Researcher: The target is a methyltransferase domain-containing protein from Actinotalea, possibly just one domain of it.

Its sequence is: MRVAADLVDPRPGRRVLEIGCGSGVMTDVLCRRGAQVVAIDRSPTAVDRARHRNAEHLAAGYVELHETALADFRYDGSRFDAIVGVDVNTFWTGNAEEEVRRVTELLAPDGVVVLVHTPPDRSGTHRAAWLVPAALQAGGLVAETEHRGDLICITARRATAA

The starting design, a 94-residue minibinder, is: MKIKITKKEYEKFLNIFFKGQSLILNYKVLKKKGKSEESKDEIIEKIVKQLLKNNFDPKKFEKYWKQVKKDLGKYYTKEMEEFYKETLKELKKQ

The two are predicted to dock like this:
């Protein structure tokens, strides 16, 4: 959680899309550090819990919460400086083409994608470390993978011009 | 002597390996867009230098790779096999 927030580098003026916000624990961290957050989750229960946890941030206009899958998410605001997900399994279960396309459409030109996984075992570690960057790279992003303790941290950006 | 796979060395191997494979995939993305500045051979050479620095000679590399293949099972891809073969070939040039 803290590792993902540090990689996002939340601060005033930075717009962040959080995928799979769950009960809104990281949402709260991002908002407290000054980011403008849009947070999504498929689960109405999760979104309700995230709304309660982040009530002050909602009232102050630091966060929007949406009940939706990433593939269905459409946003008419500015593109995001960072798109972050923690333990979002969409990208490593295969068949993530639409999700990657959505990410590339939503990402600002200099934006960063931050995906952090805590695999439960060695098979999960291998799948996260292989499949997630491969999915992003198939969508035309350049990705890097790092181990930080038990975490697999993947960052991705648009390929820059030669 | 027999080569035994230790947890600590396996994790070190994985760190080198996954970073290396990510670089190869990035190379393919950049080349498709006409933006590649580093050749594939140069990337493989960097990976091999890291393997050797961490005491992964060809025989040890093959054994640790066999464990990676076992751990991945059905998720093992043709691209992973190609990376293995190219890396091993360069490693044996030592």

Where is the site?

Modeller: It covers the target's helical Trp130, Ala134 and Gln137, strand residues including Val142, Ala143 and His147, and nearby loops. All structures and outcomes here are computed, with no measured affinities behind them. Each variant is compared with the reference, the best design so far.

Researcher: Binder Leu30, in helix 1, rests against target Val142. Does phenylalanine in its place hurt or help binding?

Modeller: It is predicted to hurt. No reliable pose emerges, though the ring may be too bulky for this spot.

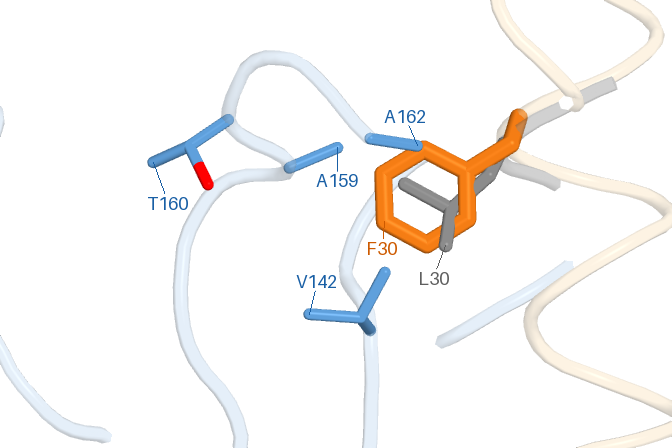
Phenylalanine (orange) in place of binder Leu30 (gray), with target Val142, Ala159 and Thr160 (blue). Here and below, any dashes link polar atoms that lie close in one sampled model; the description keeps to bonds found in a majority of the models.

Researcher: Binder Met80, in helix 4, touches target Trp130. Which way does leucine in its place shift affinity?

Modeller: Neither way; predicted affinity is about unchanged. Leucine still meets Trp130, apparently doing the same nonpolar job. Binder Ser22 and Asn26 lose hydrogen bonds to target Gln137, while packing grows elsewhere. Ties are not carried forward.

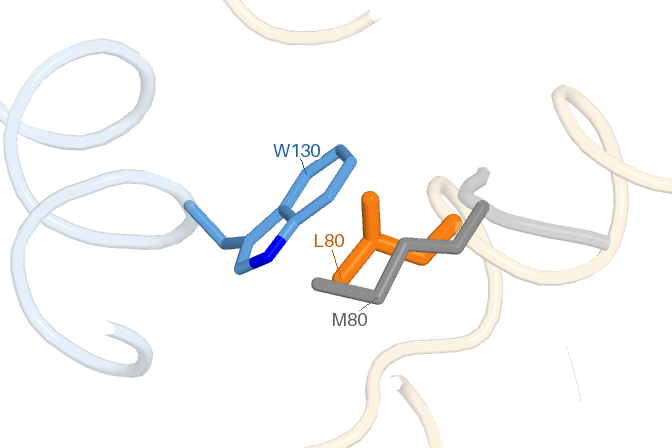
Leucine in place of binder Met80, with target Trp130.

Researcher: Binder Asn26, in helix 1, touches target Val142 and hydrogen-bonds to Gln137 and the Ala143 backbone. Is the variant with valine there worse than the reference?

Modeller: Yes, it is predicted to be far worse, with no dependable pose. Valine's side chain cannot form those hydrogen bonds, a likely cause.

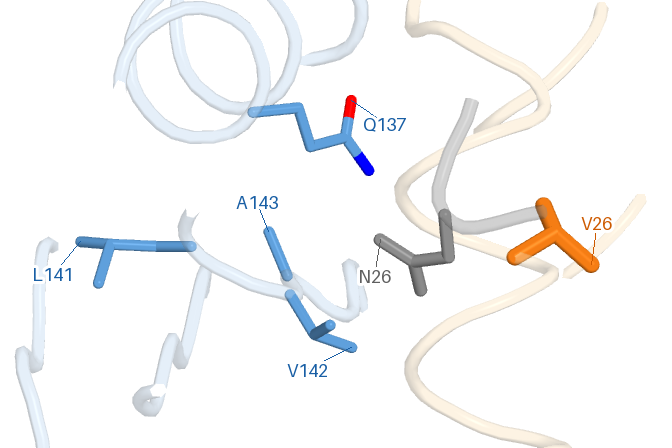
Valine in place of binder Asn26, overlaid on the reference pose, with target Gln137, Val142 and Ala143.

Researcher: What is the expected effect of leucine in place of that same Asn26?

Modeller: It is expected to diminish binding greatly, and the pose is again uncertain. Leucine suits helices better than valine, so their shared failure points to the missing amide.

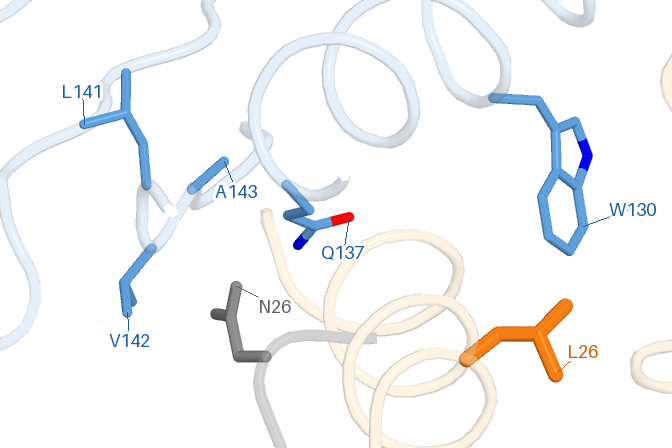
Leucine in place of binder Asn26, overlaid on the reference pose, with target Gln137, Val142 and Ala143.

Researcher: Where does phenylalanine in place of binder Met80, against target Trp130, land relative to the reference?

Modeller: On par, by prediction. The ring keeps that contact, suggesting this position accepts several hydrophobic shapes.

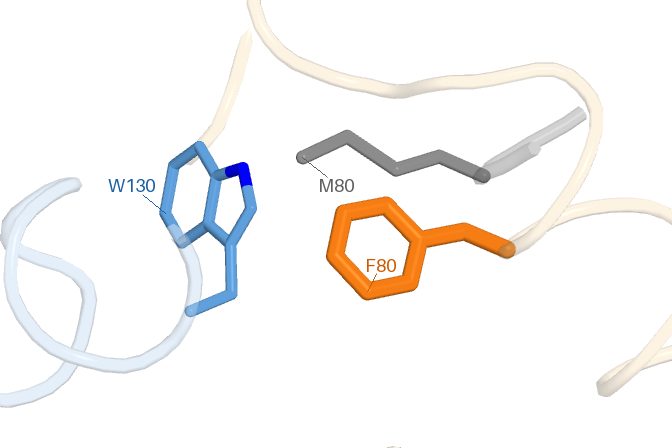
Phenylalanine in place of binder Met80, with target Trp130.

Researcher: Binder Tyr10, in helix 1, lies against target Arg122 and hydrogen-bonds to His126. Does arginine in its place hurt or help?

Modeller: Neither, as modelled. Arginine bonds to the backbone of target Ser123 instead, perhaps an even trade.

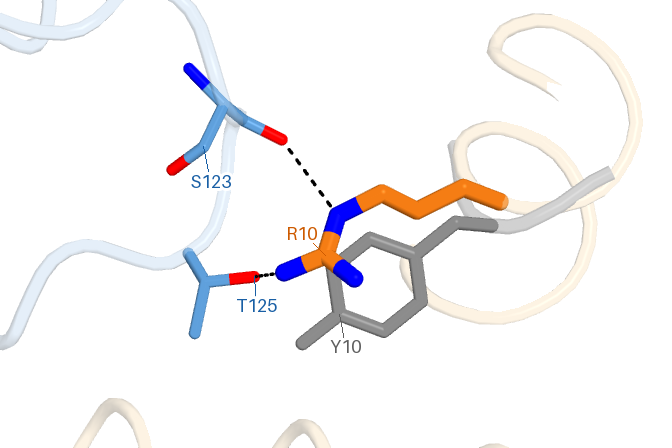
Arginine in place of binder Tyr10, with the earlier binder overlaid on the new pose, beside target Ser123 and Thr125.

Researcher: Binder Glu11, in helix 1, only grazes target Arg122. Which way does asparagine there move affinity?

Modeller: Predicted affinity stays about level. Asparagine just brushes target Arg122 and His147, probably too lightly to matter.

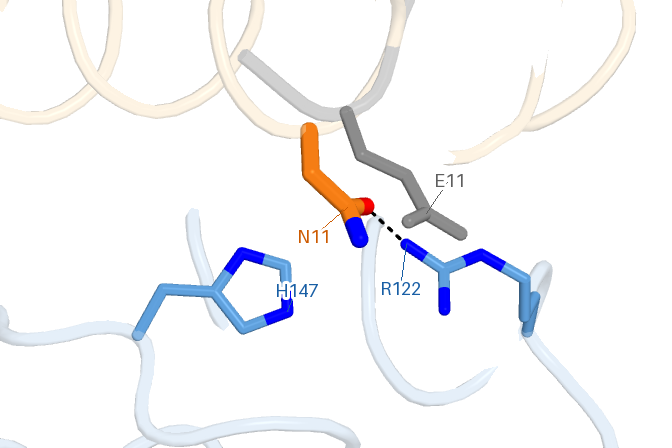
Asparagine in place of binder Glu11, with target Arg122 and His147.

Researcher: Binder Phe18, in helix 1, nestles against target Ala129, Trp130 and His147. Is the variant with tyrosine there worse?

Modeller: No, it is predicted to be equivalent. Tyrosine keeps those contacts, reaches target Thr145 and hydrogen-bonds to Thr125 and His147. The new bonds may only repay the cost of stripping water from the hydroxyl.

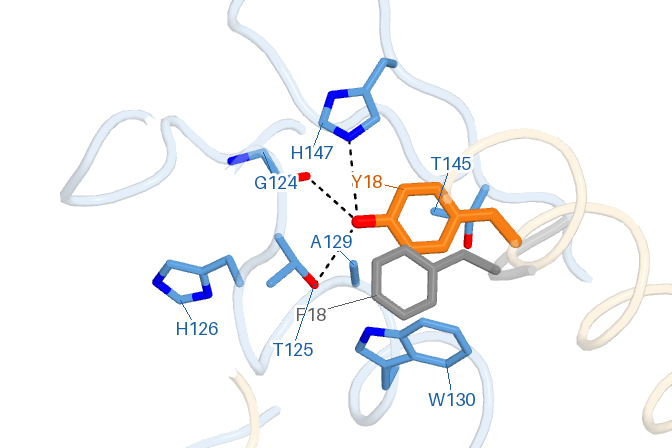
Tyrosine in place of binder Phe18, with target Thr125, Trp130, Thr145 and His147.

Researcher: Binder Leu25, in helix 1, sits against target Ala134 and Gln137. What should I expect from proline in its place?

Modeller: Binding is expected to weaken, and no trustworthy pose emerges. Proline probably sacrifices leucine's packing and may also kink the helix.

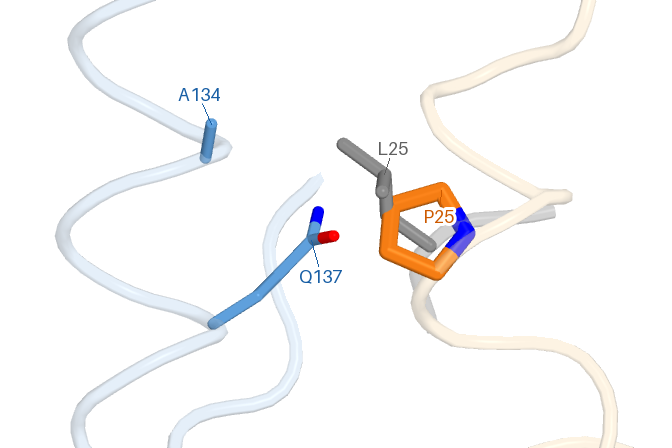
Proline in place of binder Leu25, with target Ala134 and Gln137.

Researcher: Where does leucine in place of binder Glu11, which skims target Arg122, land?

Modeller: Level with the reference in the predictions. Leucine meets target His147, and binder Lys7 gains a salt bridge to target Asp150, but binder Ser22 loses its bond to target Gln137. These changes may cancel.

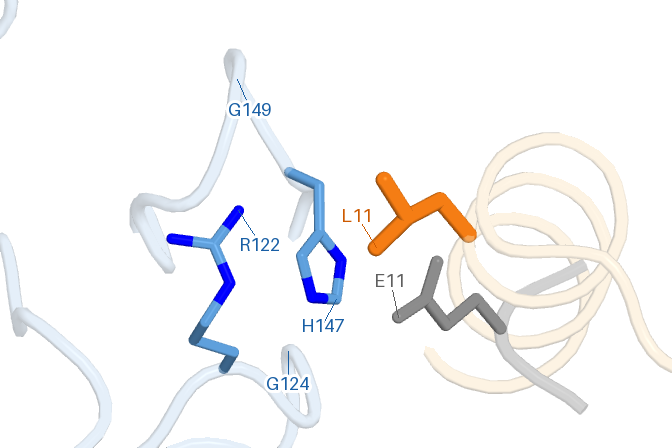
Leucine in place of binder Glu11, with target Arg122 and His147.

Researcher: Binder Leu14, in helix 1, leans on target His126. Does asparagine in its place hurt or help?

Modeller: It is predicted to help greatly, and this variant replaces the starting design as the reference. Asparagine hydrogen-bonds to target Trp130. Binder Trp65 also gains contact with that ring, while binder Asn15 and Asp71 gain hydrogen bonds to target His147 and Arg127, respectively. A polar partner for the tryptophan's ring NH may help seat the whole interface.

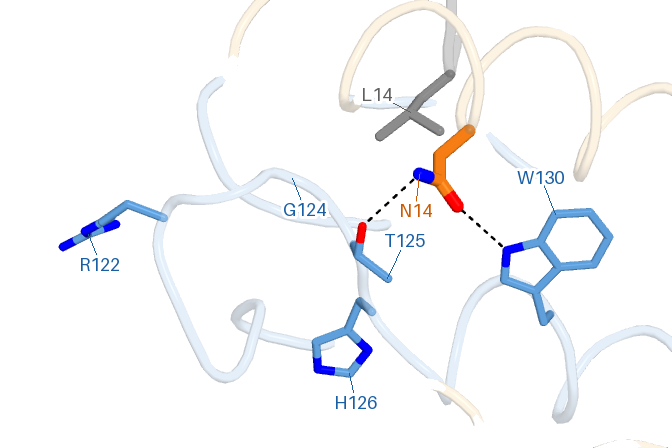
Asparagine in place of binder Leu14, with target Thr125, His126 and Trp130.

Researcher: Which way does arginine in place of binder Leu25, against target Ala134 and Gln137, shift affinity?

Modeller: Downward; predicted affinity drops sharply, with no reliable pose. Together with proline, this suggests the position needs leucine's nonpolar fit, which a long, charged side chain supplies poorly.

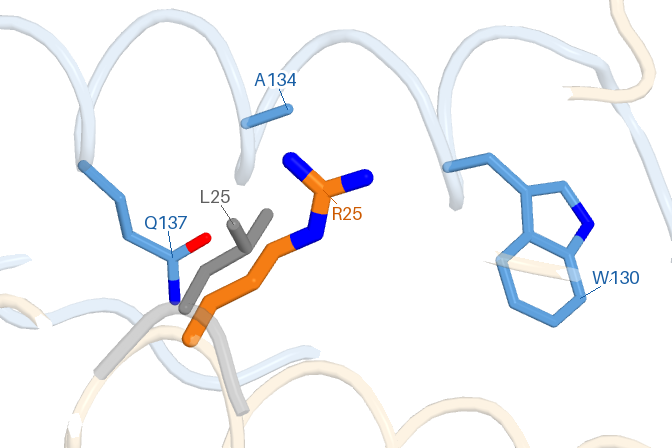
Arginine in place of binder Leu25, with target Trp130, Ala134 and Gln137.

Researcher: Binder Asn15, in helix 1, now touches and hydrogen-bonds to target His147. Is the variant with lysine there worse than the reference?

Modeller: Yes, its computed binding is worse. Lysine still touches His147 but loses the hydrogen bond, which plausibly explains the drop. Asn15 stays.

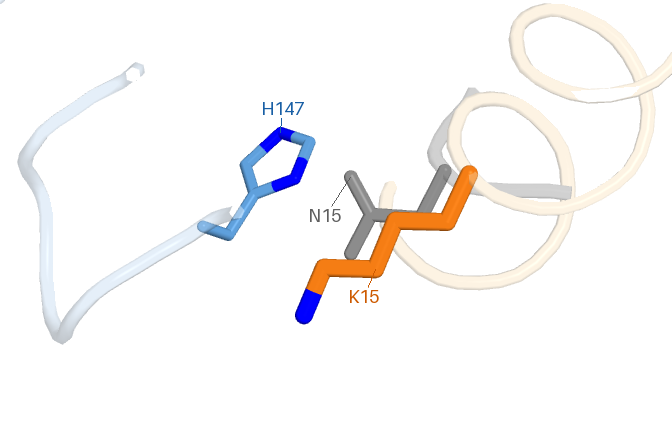
Lysine in place of binder Asn15, with target His147.

Researcher: Binder Gln21, in helix 1, lies against target Trp130 and hydrogen-bonds to its backbone. What is the expected effect of tyrosine there?

Modeller: Essentially none is expected. Tyrosine keeps the contact without the bond, so its ring may compensate, or the bond may contribute little.

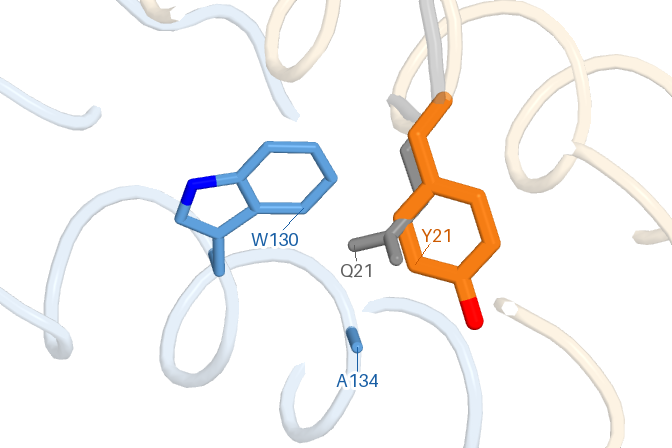
Tyrosine in place of binder Gln21, with target Trp130 and Ala134.

Researcher: Binder Phe17, in helix 1, also touches target Trp130. Where does the variant with methionine in its place land?

Modeller: Far above the reference in predicted binding, so the substitution is kept. Methionine touches Trp130 too, and binder Met80 loses contact with target Leu131, so the contacts do not explain the gain. A flexible side chain might simply fit the ring better.

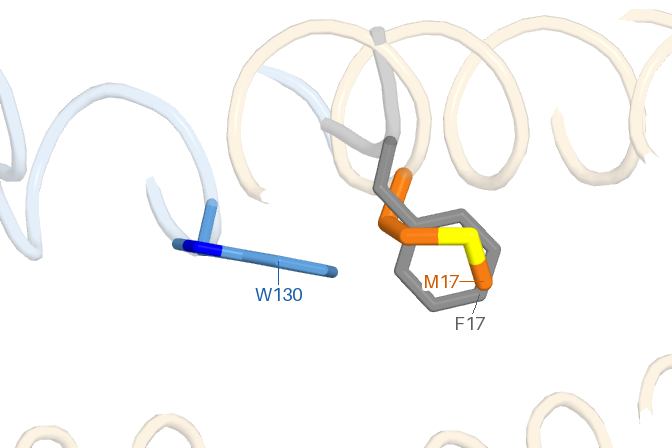
Methionine in place of binder Phe17, with target Trp130.

Researcher: Which design is best overall?

Modeller: The one with asparagine in place of Leu14 and methionine in place of Phe17. It is predicted to bind far better than the start, with a confidently modelled interface.

Its sequence is: MKIKITKKEYEKFNNIMFKGQSLILNYKVLKKKGKSEESKDEIIEKIVKQLLKNNFDPKKFEKYWKQVKKDLGKYYTKEMEEFYKETLKELKKQ

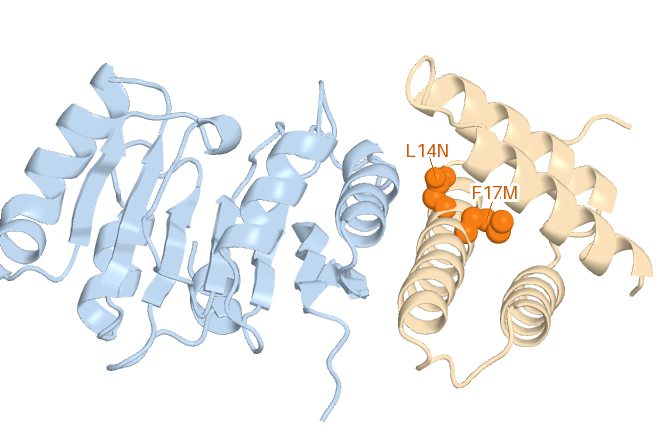
The final complex, with the target pale blue, the binder pale orange and the substituted side chains as orange spheres.

Researcher: What does this target want from a binder?

Modeller: The predictions favor surrounding target Trp130 with a small hydrogen-bonding partner, binder Asn14, and a flexible nonpolar neighbor, Met17. Binder Phe18, Gln21, Trp65, Val68, Leu72 and Met80 complete that enclosure. Along binder helix 1, they favor asparagine at 15 for target His147, asparagine at 26 for target Gln137 and the Ala143 backbone, and leucines at 25 and 30 for target Ala134 and Val142.

They disfavor aliphatic side chains at binder position 26, proline or arginine at 25, phenylalanine at 30 and lysine at 15. Positions 10, 11, 18, 21 and 80 tolerate the substitutions tried, but extra contacts there bring no predicted gain.